# Mutating a minibinder against a Weeksellaceae ABC transporter permease

The target is an ABC transporter permease from Weeksellaceae, possibly a single domain of it.

Target sequence: MKVNQQIDIQQFLPHREPMLFVDTISWIEKTYVEALFTIKSDQLFIQNEYFTEVGLLENMAQVCSTIIGQNYFINFSDVHKGDVIGFISTIKQAEIMQLPKVNQTITTKSTLLEVFDYDEFTISLMQAKVILNDEIIAIATMNLMLQNHKK

Starting binder: NPSFFERVQQLQLNLLQKFKEVLDRKRKRLGLPEGTGTYNPDEEDEPPITQEEMIEQFREIEKSQ

All structures and effects described here are computed predictions for the binding interface, not measurements.

## Step 1: E62T

Carrying E62T, the binder has a predicted interaction with the target that about matches that of the parent, the best design so far. Glu62, in the binder's second helix, hydrogen bonds to target Gln147, whereas threonine makes no lasting contact. That bond appears dispensable, and the parent stays.

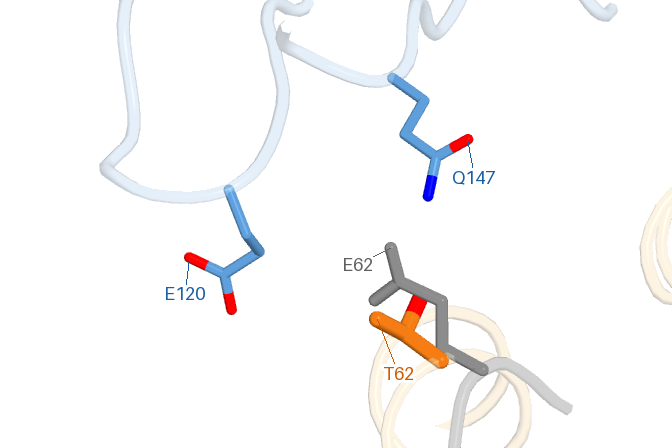
E62T near target Glu120 and Gln147, with the old side chain gray, the new one orange and target residues blue. In every panel, a dashed line is a polar contact in that particular model; the description keeps to bonds found in a majority of the models.

## Step 2: G35P

The predicted effect of G35P on binding is strongly negative. Gly35, in a binder loop, only grazes target Glu53, Ile96 and Leu99. Proline packs against Glu53 and Leu99, but binder Lys20 loses its salt bridge to Glu53 and binder Leu15 leaves target Ile91. The loop may need glycine's small size or backbone freedom, and Gly35 is retained.

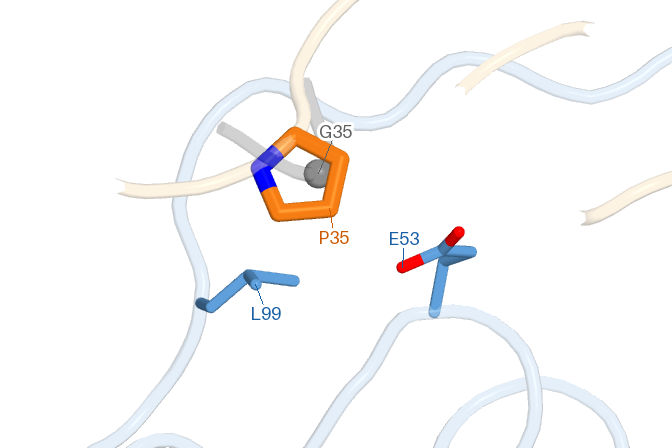
G35P with target Glu53 and Leu99.

## Step 3: Y39L

My guess from the modelling is that Y39L weakens binding. Tyr39, on the binder's strand, packs on target Ile91 and forms a backbone hydrogen bond with target Ala94. Leucine preserves the bond but loses the packing, and binder Leu15 also comes off Ile91. The longer aromatic side chain probably helps cover this hydrophobic patch. Tyr39 stays.

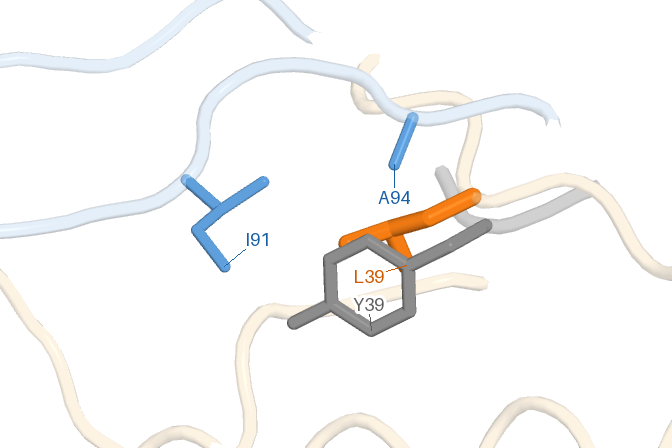
Y39L with target Ile91 and Ala94.

## Step 4: T50S

Under T50S, predicted binding is essentially unaffected. Binder loop residue Thr50 just brushes target Thr90, and serine has no persistent contact, so the missing methyl group seems to matter little. The mutation is not kept.

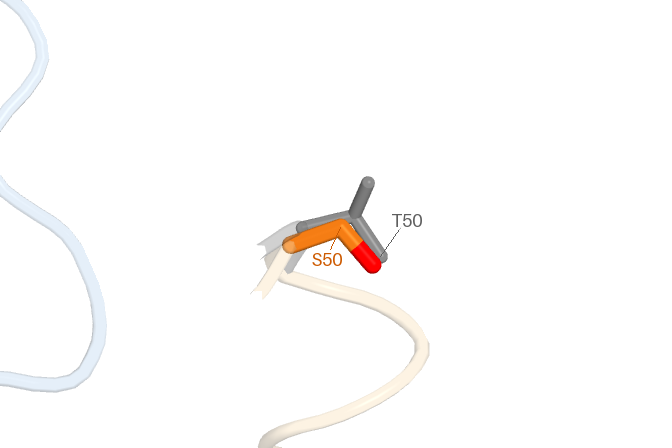
T50S, with no target residue near enough to draw.

## Step 5: L11M

The L11M change seems to do little to modelled binding. Leucine and methionine at this position in the binder's first helix both rest on target Phe87. Either hydrophobic side chain appears to serve, and the parent is unchanged.

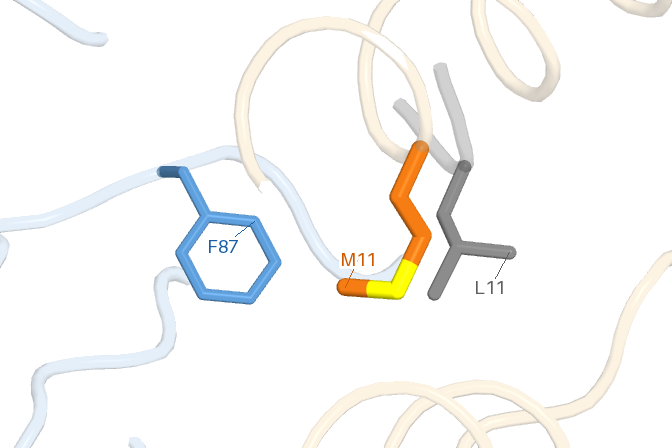
L11M with target Phe87.

## Step 6: K20Q

With K20Q, the binder's computed interaction with the target is stronger than the parent's. Lys20, in the first helix, forms a salt bridge with target Glu53. Glutamine hydrogen bonds to Glu53 instead and packs against both it and target Val54, while binder Arg27 takes up a salt bridge with Glu53. The gain plausibly comes from a closer fit that still leaves the acid a positive partner. This design becomes the parent.

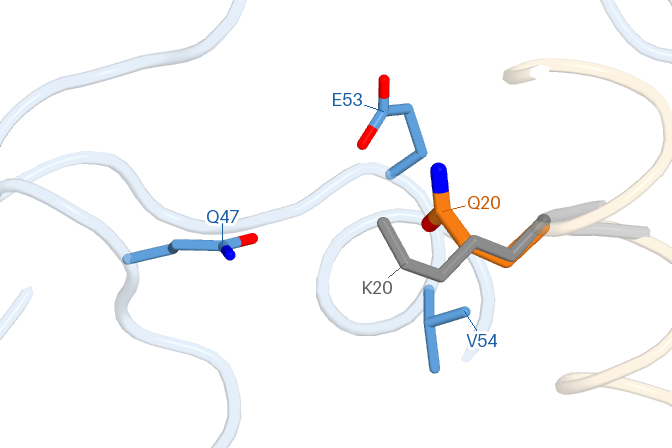
K20Q with target Gln47, Glu53 and Val54.

## Step 7: G35S

G35S has a large negative effect on predicted binding. Like glycine, serine only skims target residues Ile96 to Leu99, yet binder Leu15 loses its packing on target Ser89, Thr90 and Ile91. The local contacts do not explain so large a loss. Since proline also fares badly, I infer that the loop needs a conformation or close approach that glycine allows. The mutation is dropped.

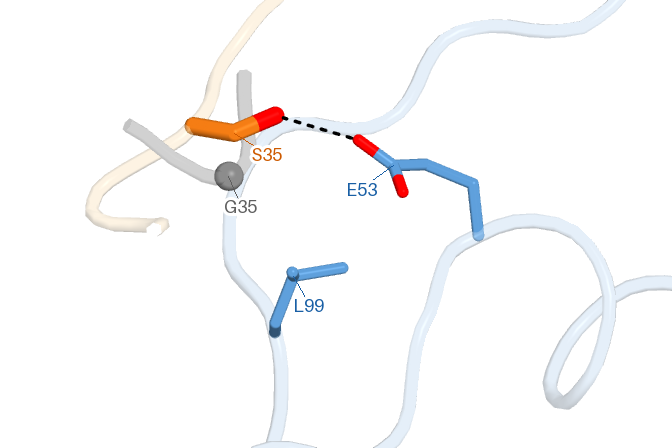
G35S with target Glu53 and Leu99.

## Step 8: R27F

Going by the prediction, R27F greatly weakens binding. Phenylalanine, in the binder's first helix, packs on target Glu53 but cannot replace the salt bridge made by Arg27. Binder Leu15 also disengages from target Ile88, Ser89 and Thr90. An uncharged ring is probably a poor neighbor for the carboxylate, and Arg27 stays.

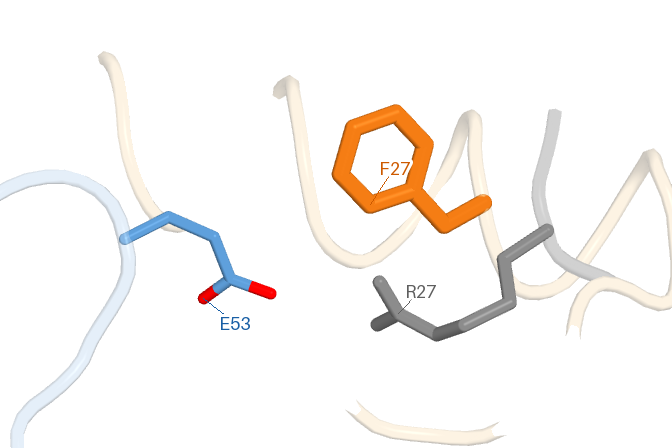
R27F with target Glu53.

## Step 9: L23D

Under L23D, modelled binding is far worse. Leu23, in the binder's first helix, lies against target Glu53, and aspartate replaces that packing with a negative charge beside another. Binder Gln20 stops packing on Glu53 too. Repulsion and lost nonpolar contact likely both contribute, and the parent stands.

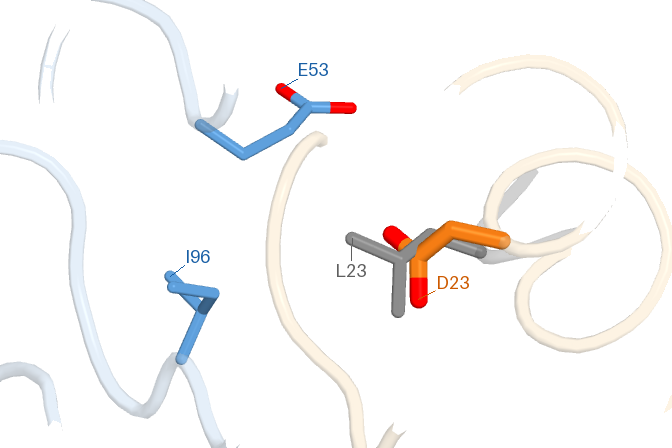
L23D with target Glu53 and Ile96.

## Step 10: Q51S

The Q51S change seems to hurt predicted binding. Gln51, in the binder's second helix, hydrogen bonds to target Ser89 and Asn143 and packs on Thr90 and Ile123. Serine bonds to Thr90 and Asn143 but loses the packing, and binder Ile55 leaves target Met145. Hydrogen bonds alone apparently cannot make up for the shorter side chain. Gln51 is retained.

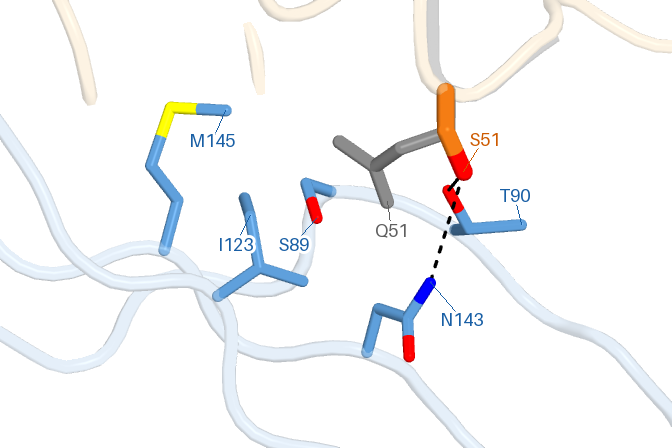
Q51S with target Ser89, Thr90, Ile123, Asn143 and Met145.

## Step 11: F19H

Carrying F19H, the binder is predicted to interact much more weakly than the parent. Phe19, in the first helix, packs on target Glu53, Leu57, Ile91 and Ala94, spanning a helix and the neighboring strand surface. Histidine touches only target Val54, and the binder shifts, taking its Leu15 off target Ile88, Ser89 and Thr90. A smaller, polar ring seems unable to anchor this mostly hydrophobic site. The mutation is discarded.

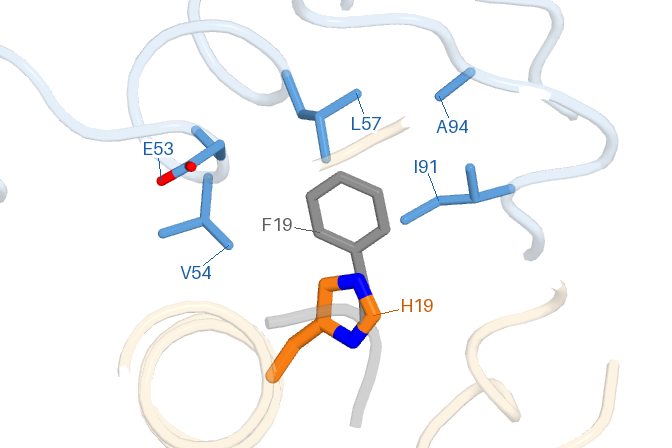
F19H with target Glu53, Val54, Leu57, Ile91 and Ala94.

## Step 12: Q10G

The computed effect of Q10G on binding is about neutral. Neither residue at this first-helix position has a steady contact with the target. Binder Gln20 loses its packing on target Val54, and binder Glu62 its bond to target Gln147, at no evident cost. The parent carries on unchanged.

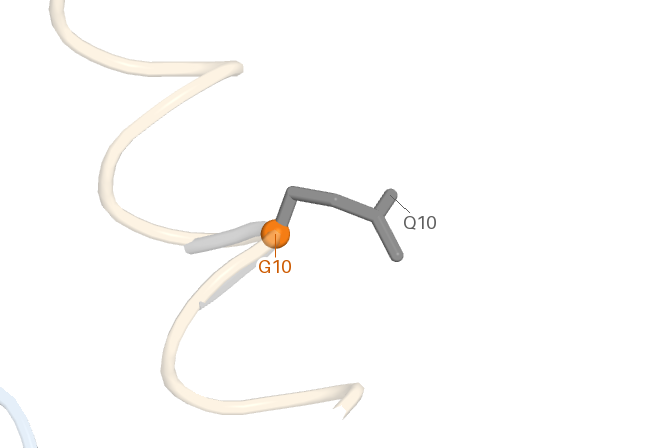
Q10G, with no target residue within drawing range.

## Step 13: F19Q

My reading of the model is that F19Q sharply weakens binding. Like histidine, glutamine gives up the contacts of Phe19 and packs only on target Val54. The binder again shifts, and its Gln12 loses a hydrogen bond to the backbone of target Ile88. Both polar replacements suggest that a large hydrophobic group here holds the helix in place. Phe19 stays.

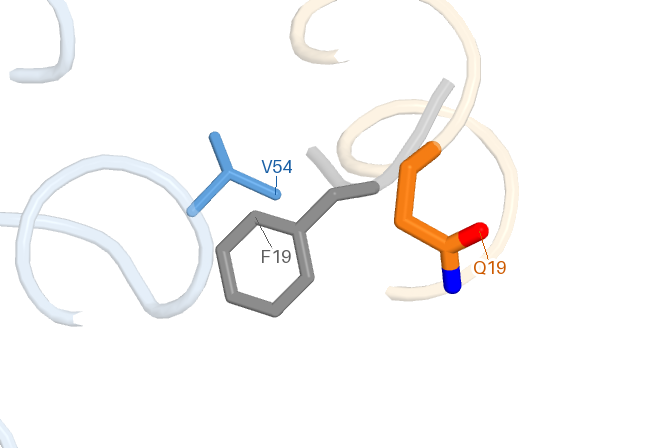
F19Q with target Val54, the old binder superimposed on the new pose.

## Step 14: L15F

Under L15F, predicted binding is better. Leu15, in the binder's first helix, packs along target Ile88 to Ile91, whereas phenylalanine packs on Ile91 alone. Toward the start of that helix, binder Phe5 gains target Pro14 and His15, and binder Val8 gains target Ile85. Other contacts go, including the hydrogen bond from binder Gln12 to target Glu58.

The larger ring may seat the helix more favorably. However, the same Phe5 contacts appear with Y39L, G35S and R27F, so they cannot explain the gain by themselves. This design becomes the parent.

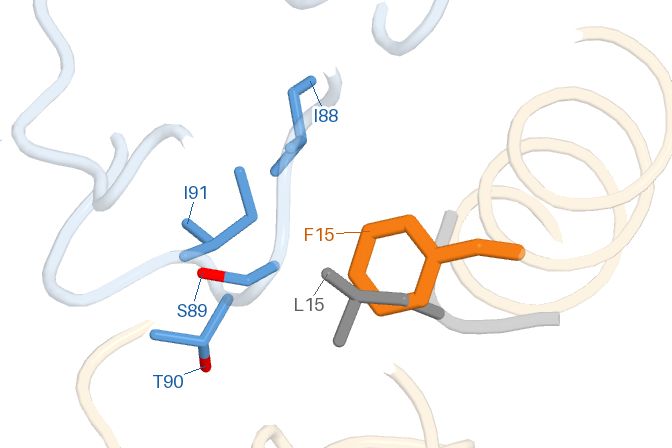
L15F with target Ile88, Ser89, Thr90 and Ile91.

## Step 15: Q51S

On the parent carrying Phe15, Q51S seems to hurt modelled binding. Here binder Gln51 hydrogen bonds to target Ser89 and Asn143 and packs on Ser89 and Thr90, while serine only grazes Ser89 and Thr90. Binder Phe15 picks up target Ile88, evidently without compensating. Both backgrounds point to a need for glutamine's reach, and Gln51 stays.

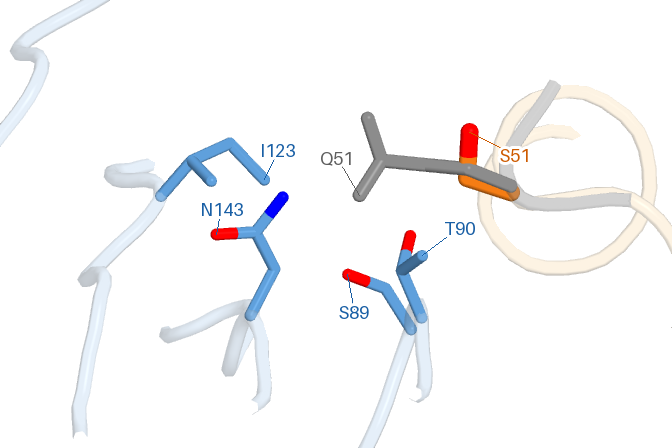
Q51S with target Ser89, Thr90, Ile123 and Asn143.

## Step 16: N40D

With N40D, the predicted interaction is about as strong as the parent's. In this binder loop, asparagine and aspartate both make only glancing contact with target Lys92. The added charge forms no salt bridge, which may be why little changes. The mutation is not kept.

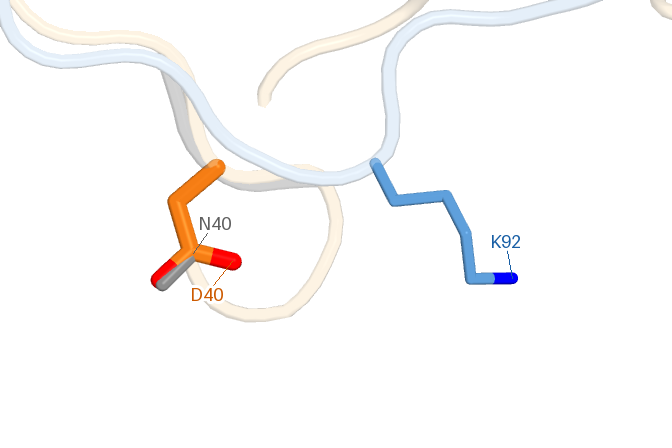
N40D with target Lys92.

## The resulting design

The best design carries K20Q and L15F. Its modelled interface is confident, and its predicted binding is far better than that of the starting binder.

Final binder: NPSFFERVQQLQLNFLQKFQEVLDRKRKRLGLPEGTGTYNPDEEDEPPITQEEMIEQFREIEKSQ

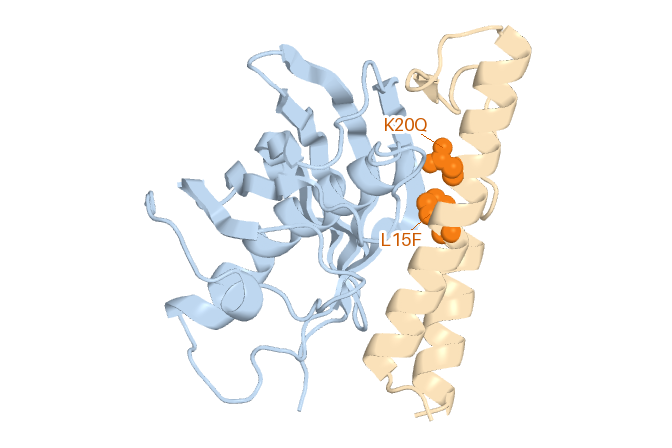
The final complex, with the target pale blue, the binder pale orange and the side chains that differ from the start as orange spheres.

## What the target wants from a binder

The predictions favor large hydrophobic side chains around target Ile91: phenylalanine at binder positions 15 and 19, with Phe19 also reaching target Leu57, and tyrosine over leucine at 39. Polar residues at 19 displace the binder. Position 11, against target Phe87, accepts leucine or methionine.

Around target Glu53, they favor glutamine at binder position 20, leucine rather than an acid at 23, and arginine rather than phenylalanine at 27, although the Arg27 salt bridge is not among the final model's contacts. They also favor keeping binder Gly35, just before the strand that pairs with the backbone of target Ala94 and Ile96.

In the binder's second helix, position 51 does better with a long polar side chain that reaches target Ser89 and Asn143 than with serine. Binder Met54, Ile55 and Phe58 together cover target Phe87, Phe121 and Met145, but their contribution is untested. Binder positions 10, 40, 50 and 62 tolerate the mutations tried, with no clear predicted gain.